Scientist: The target is a hemerythrin-like domain-containing protein from Tremellomycetes: MSSWDFRKWNKLADGMAQFHAKFEWEFNHVYDLAEGGWKAKGMSFARFIREAEQVSHHLDLHHRIEEAYIFPMLAKKLPQFKAGGKGSDAHVAMHRAIHDGLERYDAVLAKAKRDPDGFDGAELRAVMDSFRGVLFHHLDEEVKDLGAESVIAAGFTLDELARFPL

The starting design is a 67-residue minibinder: SLRRRIERRARRAGIDRDSPRRAEFFQYAVDTIESWAERLSSPESAERIMRRQIRVFRRIYERYLAQ

Co-folded model of the target and the binder:
């Protein structure tokens, strides 16, 4: 397979990996700043909270777009993308687990907004640690499942892949 | 500002805000592109990423939201 042909087959994985790199960067950025790092960098508390809220907002919206518009097309030939999936390889189930973690994360941020002097960066990191594993695992597995080997084995055609916005 | 430039490009690409769902998508697209552009040290790299990402979001919009 030529390098040009591989890029066509790997289109979905390449497009998705760009989004995932952003999410990973945003998560790690907030994690690194949570325990006094924002203050040490001269960042206002309000700006730190806004950046932390973007982590949750961006992931939530991205997952909702995927479940509404991307996963249904994939599920025709890749069952790990089916709506209502419950197995350890089901991406909707991983989204649900990530969402549960983001609810706790958002609750810590909401508490911090009501009482800035009471903000506990270690508490925020502890919550982030509680779902970091499922988040990063999902991000890696999704790109792998969209890879050239996976989509060829599943029987997708290049014409079908071209129809994805990715 | 960078954000205002991104908003103008998204609108010129045809991504409107004429429903709650479209407005949410528009905000997501702008936030995402701004985040990418802020991470890059080169103005030319930032410009190239903005064009590419606008195209990606326009295609999602056209397939799933413009109906």
């Amino acid at each position: 397979m030529s390098s040009w042909d591989f890029r066509k087959w790997n289109k979905l994985a390449d497009g998705m990996a760009q989004f995932h790199a952003k999410f990973e960067w945003e998560f790690n950025h907030v994690y690194d700043l949570a325990e006094g790092g924002w203050k040490a960098k001269g960042m206002s508390f309000a700006r730190f909270i806004r950046e932390a809220e973007q982590v949750s907002h961006h992931l939530d919206l991205h997952h909702r777009i995927e479940e509404a518009y991307i996963f249904p097309m994939l599920a025709k030939k890749l069952p790990q993308f089916k709506a209502g999936g419950k197995g350890s390889d089901a991406h909707v189930a991983m989204h649900r687990a990530i969402h549960d973690g983001l609810e706790r994360y958002d609750a810590v941020l909401a508490k911090a907004k009501r009482d800035p002097d009471g903000f506990d960066g270690a508490e925020l990191r502890a919550v982030m640690d509680s779902f970091r594993g499922v988040l990063f695992h999902h991000l890696d597995e999704e790109v792998k499942d969209l890879g050239a080997e996976s989509v060829i084995a599943a029987g997708f055609t290049l014409d079908e892949l071209a129809r994805f916005p990715l | 500002s960078l954000r205002r430039r991104i908003e103008r490009r998204a609108r010129r690409a045809g991504i409107d805000r004429d429903s709650p769902r479209r407005a949410e998508f528009f905000q997501y697209a702008v936030d995402t592109i701004e985040s990418w552009a802020e991470r890059l040290s080169s103005p030319e790299s930032a410009e190239r990423i903005m064009r590419r990402q606008i195209r990606v979001f326009r295609r999602i919009y056209e397939r799933y939201l413009a109906q």

Where do they meet?

Colleague: The binder's second and third helices lie against a mostly helical target surface, where Phe19, Leu61 and Ile65 are bordered by polar residues, and reach the target's loop at Phe164 and Pro165. Every structure and outcome here is a computed prediction, untested by experiment.

Scientist: Take the best design so far as the template for each mutant. Does the E24Q substitution enhance binding?

Colleague: No, it reduces predicted binding. The binder's Glu24, on helix two, rests against the target's Leu61 and forms a salt bridge with Arg64. The mutant has no reliable placement. Glutamine is similar in size but neutral, so the charge probably matters.

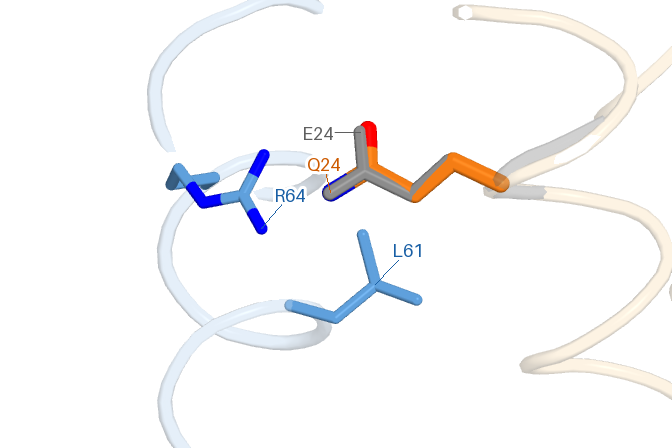
E24Q overlaid on the template's pose near the target's Leu61 and Arg64, with the old side chain gray, the new one orange and target residues blue. Here and below, any dashes link polar atoms that lie close in one sampled model; some don't hold up in repeat predictions, and the text doesn't count them.

Scientist: Is R63G an upgrade?

Colleague: Yes, a large predicted upgrade, and it becomes the template. The binder's Arg63, on helix three, lies against the target's Arg163 and hydrogen-bonds to its backbone. Glycine gives that up and only grazes the target's Tyr69. Removing a bulky, positive side chain beside another arginine may let the helix seat better.

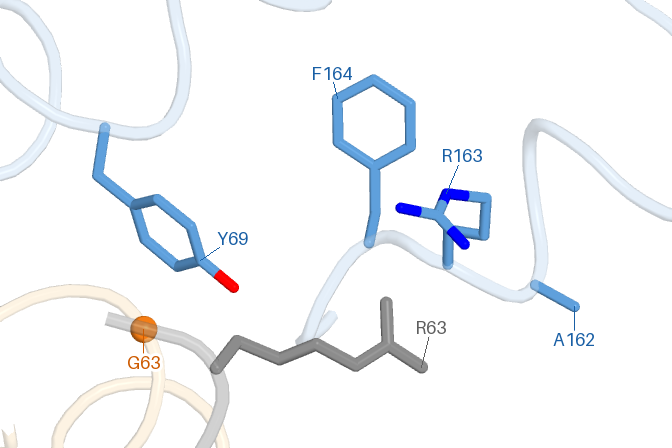
R63G beside the target's Tyr69, Ala162, Arg163 and Phe164.

Scientist: Suppose someone swaps in R59G. Would that help binding?

Colleague: No, it is a predicted downgrade. Although near the target's positive Lys11, the binder's Arg59 hydrogen-bonds to the backbone of Ala162 and Phe164 and leans on Pro165. Glycine merely brushes Tyr69 and Pro165. The binder's Val56 picks up the target's Leu166, while its Arg39 loses Trp25. Those hydrogen bonds seem worth the nearby like charge.

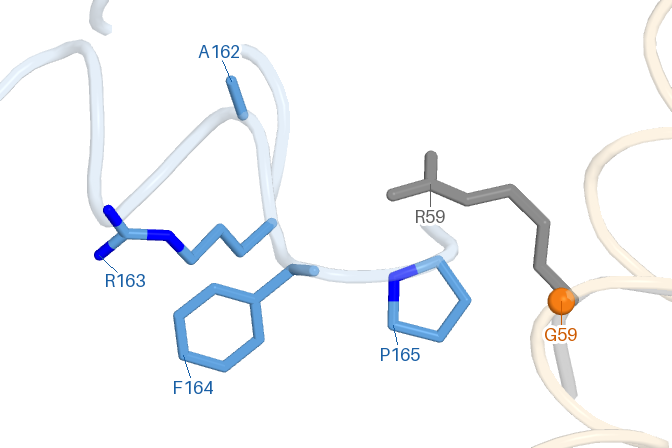
R59G with target residues Ala162 through Pro165.

Scientist: Does the E62R mutant bind better?

Colleague: No, predicted binding is essentially unaltered, and the template stays. Neither side chain at this helix three position keeps hold of the target, which may explain why reversing the charge matters so little.

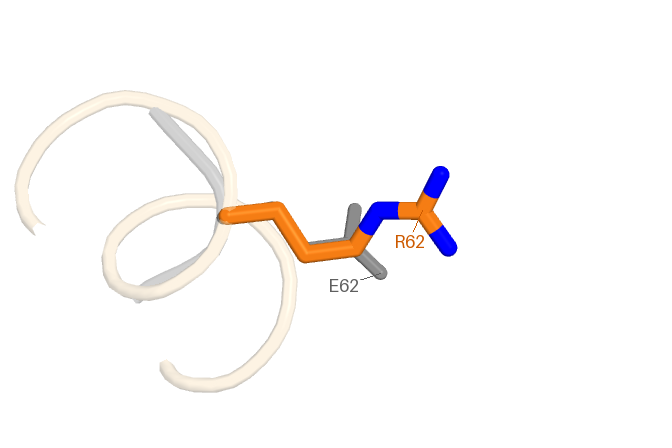
E62R, with no target residue close enough to draw.

Scientist: Is D31E with I60K an upgrade?

Colleague: No, a large predicted downgrade. The binder's Asp31 hydrogen-bonds to the target's His58, and its Ile60 nestles against Ile65 and Pro165. The mutant's position is uncertain. Glutamate may overreach the histidine, and lysine brings charge to a greasy patch, but their effects cannot be separated.

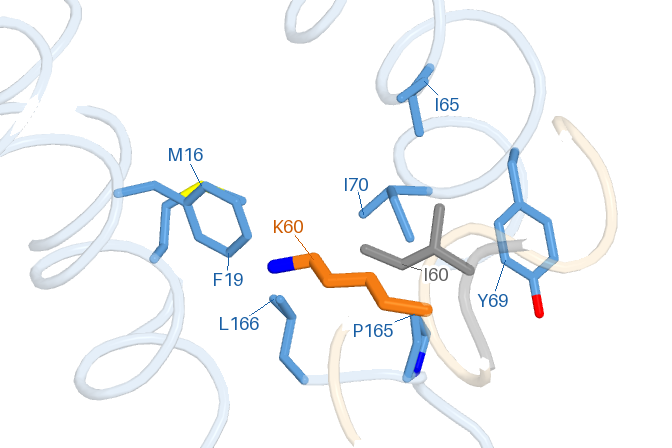
I60K overlaid on the template's pose near the target's Phe19, Ile65, Tyr69 and Pro165.

Scientist: Suppose R59Y and G63D go in together. Would that be an upgrade?

Colleague: No, predicted binding falls sharply, with no dependable docking. Tyrosine is unlikely to reproduce the bonds from the binder's Arg59 to the target's backbone, and aspartate adds bulk and charge where Gly63 skims the target's Tyr69. Either could be responsible.

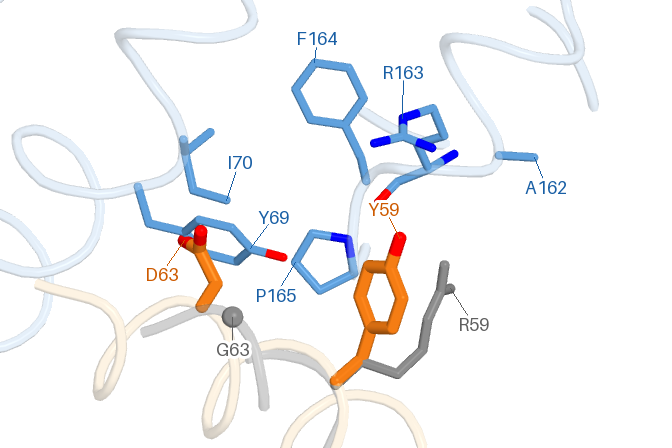
R59Y and G63D overlaid on the template's pose near the target's Tyr69, Arg163, Phe164 and Pro165.

Scientist: Does Y28H enhance binding?

Colleague: No, it greatly reduces predicted binding. The binder's Tyr28, midway along helix two, sits among the target's Phe19, His58, Leu61 and Ile65 and hydrogen-bonds to His62. The mutant finds no convincing fit. The smaller, more polar histidine probably cannot both fill that space and reach His62.

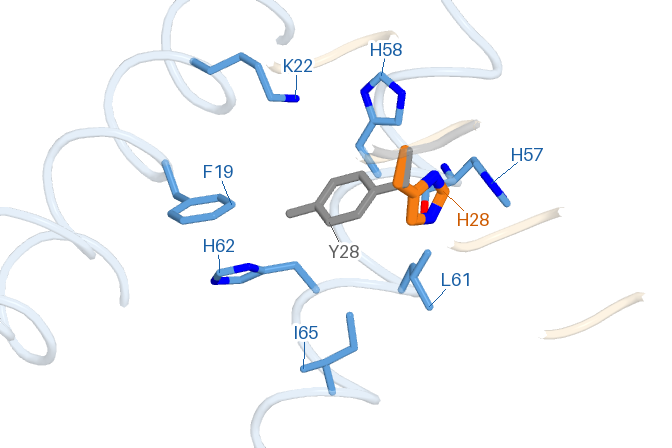
Y28H overlaid on the template's pose among the target's Phe19, His58, Leu61, His62 and Ile65.

Scientist: Is S41P an upgrade?

Colleague: Yes, a predicted upgrade, and it joins R63G in the template. Neither serine nor proline in this binder loop has a lasting target contact, but neighboring Leu40 now settles against the target's Lys22 and Trp25. Proline restricts the backbone and may hold the leucine in place.

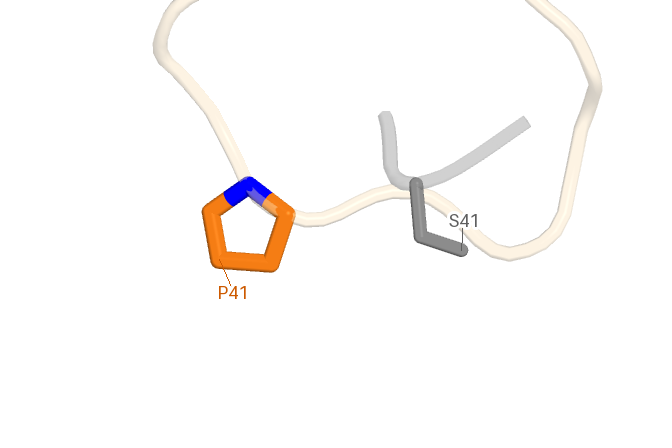
S41P, with the old binder overlaid on the new pose and no target residue close enough to draw.

Scientist: Suppose someone combines E24D and Y28N. Would binding improve?

Colleague: No, it is a steep predicted downgrade, and the placement is unresolved. Aspartate keeps the charge of the binder's Glu24 but has less reach toward the target's Arg64. Asparagine lacks the ring that Tyr28 sets against the target's Phe19 and Leu61. Both could contribute.

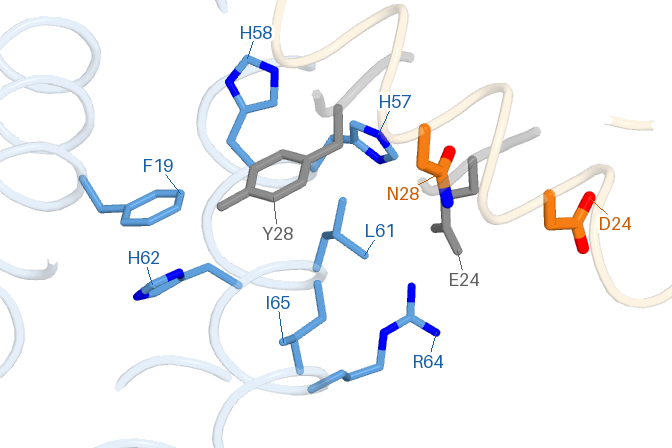
Y28N and E24D near the target's Phe19, Leu61, His62 and Arg64.

Scientist: Does L40E with Y64V enhance binding?

Colleague: No, predicted binding drops a long way. The binder's Leu40 covers the target's Ala21, Lys22 and Trp25, while its Tyr64, late in helix three, lies on Ile65 and Ala68. No trustworthy arrangement emerges. A charged glutamate and a short valine may each cost nonpolar contact, though the pair hides which matters more.

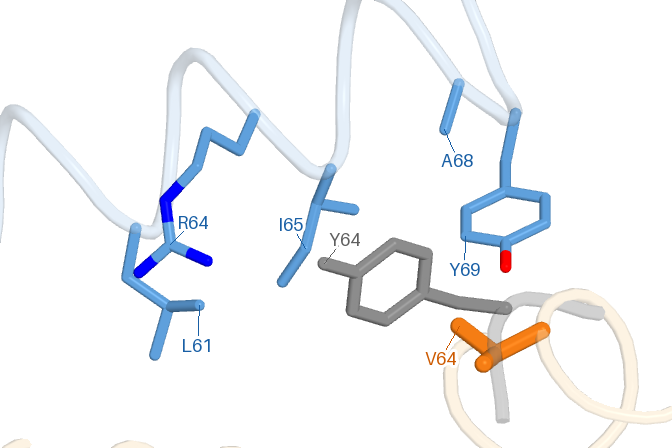
Y64V near the target's Leu61, Ile65, Ala68 and Tyr69.

Scientist: Is Y64H alone an upgrade?

Colleague: No, a major predicted downgrade, with the binding geometry left in doubt. Histidine keeps a ring, but a smaller, more polar one. The target's Ile65 and Ala68 appear to prefer tyrosine's broader face.

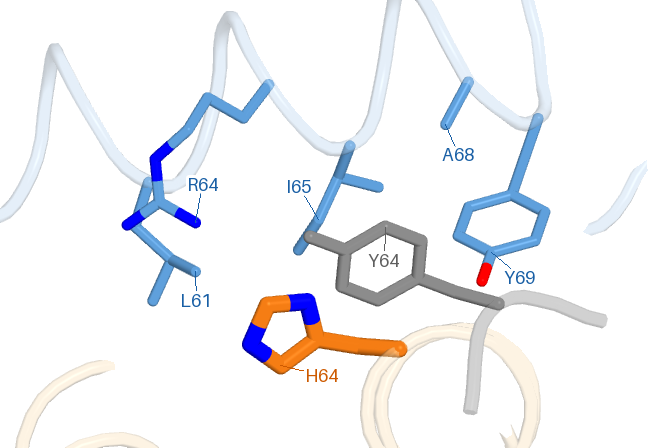
Y64H near the target's Leu61, Ile65, Ala68 and Tyr69.

Scientist: Suppose G63M goes in. Would that be an upgrade?

Colleague: No, a large predicted downgrade. Where glycine hardly meets the target's Tyr69, methionine presses on Tyr69 and Pro165. The binder's Tyr64 shifts from the target's Ala68 to Tyr69, gaining a backbone hydrogen bond, and its Glu24 picks up His57, but its Leu40 loses Lys22 and Trp25. As with arginine, bulk here seems to change how the binder sits, so added contacts need not help.

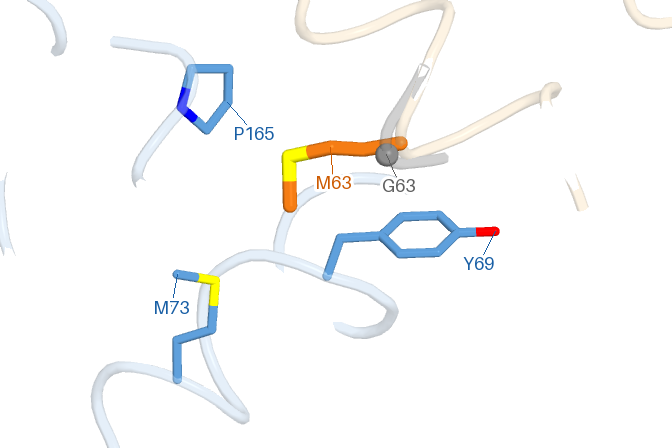
G63M beside the target's Tyr69, Met73 and Pro165.

Scientist: Does Y28F with R59Q enhance binding?

Colleague: No, it strongly reduces predicted binding, and the mutant cannot be placed with confidence. Phenylalanine keeps the ring of the binder's Tyr28 but lacks the hydroxyl for the target's His62. Glutamine is shorter than Arg59 and may miss the target's backbone at Ala162 and Phe164. This pair does not isolate the hydroxyl's value.

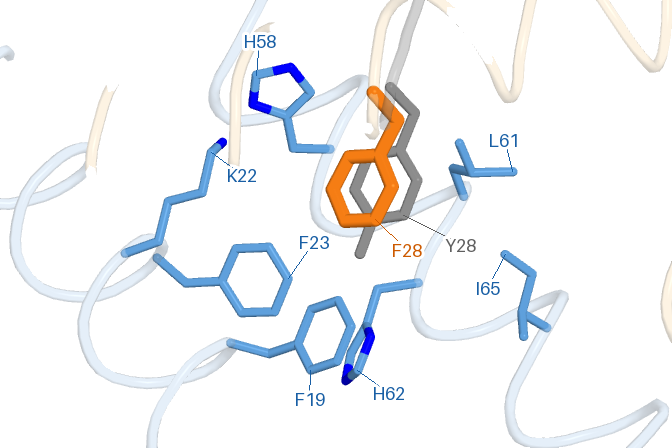
Y28F among the target's Phe19, His58, Leu61, His62 and Ile65.

Scientist: Is S35G with M50A an upgrade?

Colleague: Yes, a predicted upgrade, and both enter the template. The binder's Ser35, on helix two, rests on the target's Lys22. Glycine scarcely reaches it, and the binder's Trp36 now lies against that lysine, while its Arg52 loses a hydrogen bond to the target's Gln18. Position 50, on helix three, has no consistent target contact either way. Glycine may make room for the tryptophan's packing, but neither substitution can take the credit alone.

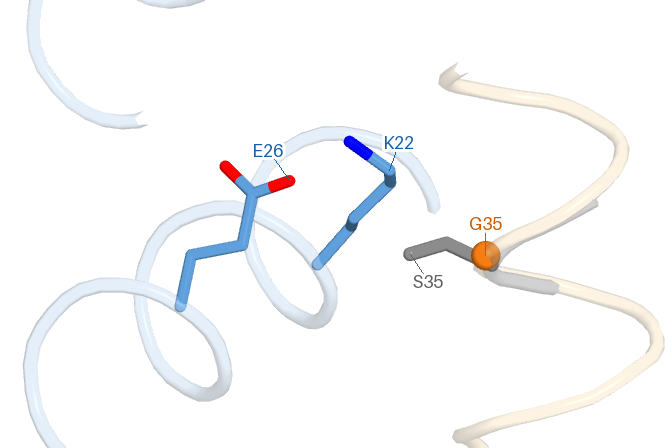
S35G beside the target's Lys22 and Glu26.

Scientist: Suppose someone swaps in Y28M. Would that help?

Colleague: No, it is a severe predicted downgrade, without a well-defined complex. Methionine is hydrophobic but flexible, and offers neither tyrosine's flat ring against the target's Phe19 and Leu61 nor its hydroxyl for His62. Greasiness alone seems insufficient.

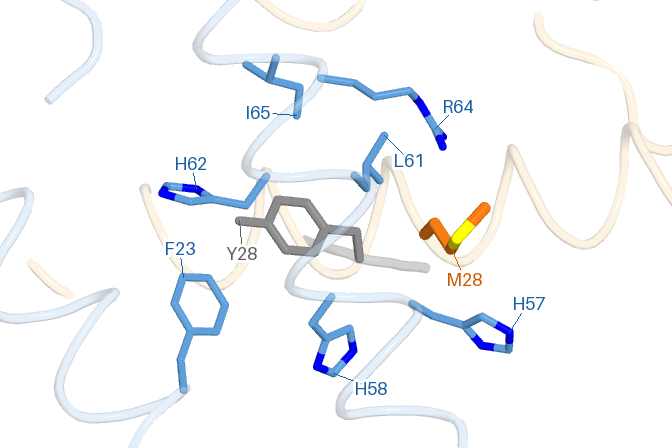
Y28M near the target's His58, Leu61, His62 and Ile65.

Scientist: Does Y28I enhance binding?

Colleague: No, it greatly reduces predicted binding, and again the docking is unreliable. Isoleucine is short and branched, and its side chain cannot hydrogen-bond to the target's His62. Like the other replacements, it suggests this pocket needs tyrosine's combination of shape, reach and polar tip.

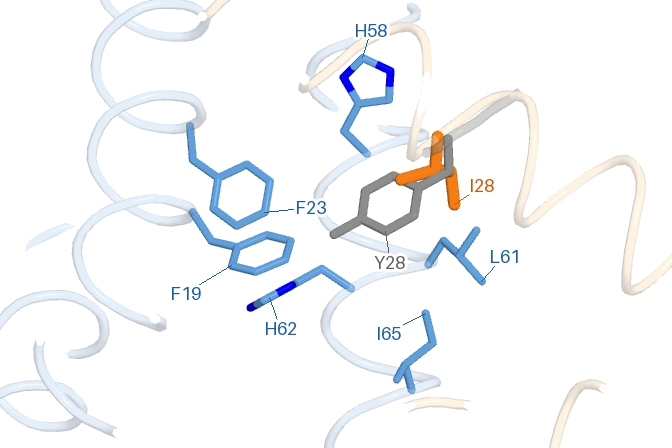
Y28I overlaid on the template's pose among the target's Phe19, His58, Leu61, His62 and Ile65.

Scientist: Is E24D with D31Q an upgrade?

Colleague: No, a large predicted downgrade, with no settled orientation. Shortening the binder's Glu24 may strain its salt bridge to the target's Arg64, while replacing Asp31 with longer, neutral glutamine may disturb the bond to His58. Neither substitution appears alone, so the cause stays open.

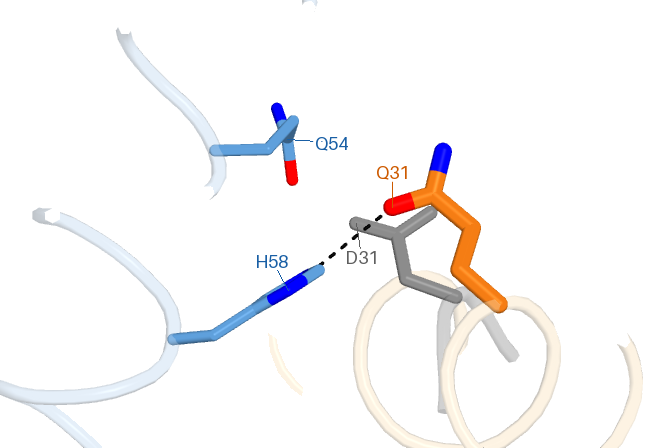
D31Q near the target's Gln54 and His58.

Scientist: Which design comes out best overall?

Colleague: The one carrying R63G, S41P, S35G and M50A. Its interface is modelled with confidence, and it is predicted to bind far better than the start. Its sequence is: SLRRRIERRARRAGIDRDSPRRAEFFQYAVDTIEGWAERLPSPESAERIARRQIRVFRRIYEGYLAQ

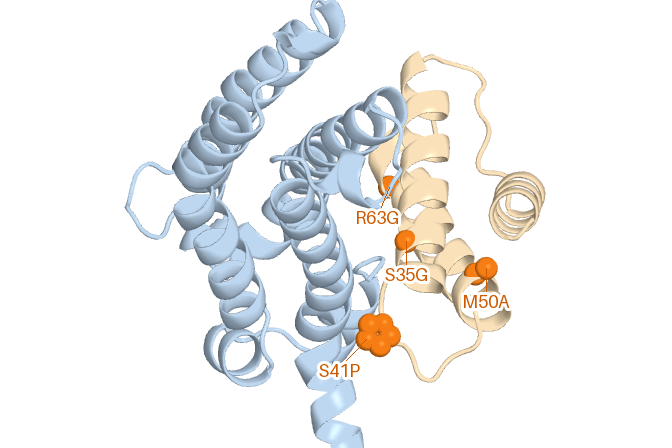
The final complex, with the target pale blue, the binder pale orange and the side chains that differ from the start as orange spheres.

Scientist: So what does this target want from a binder?

Colleague: The predictions favor a tyrosine at binder position 28, packed among the target's Phe19, His58, Leu61 and Ile65 and bonded to His62. Around it they favor glutamate at 24 for the target's Arg64, arginine at 59 for the Ala162 and Phe164 backbone, and tyrosine at 64 over Ile65 and Ala68.

The binder's Asp31 against His58, Ile60 against Ile65 and Pro165, and Leu40 against Lys22 and Trp25 also look worth keeping, though they change only in pairs. Its Phe25, Trp36 and Phe57 supply further aromatic packing but are never varied.

The predictions also favor glycine at binder position 63, proline at 41, and glycine at 35 together with alanine at 50. They argue against bulk at 63, neutralizing Glu24, trimming Arg59, or putting smaller side chains in place of Tyr28 or Tyr64.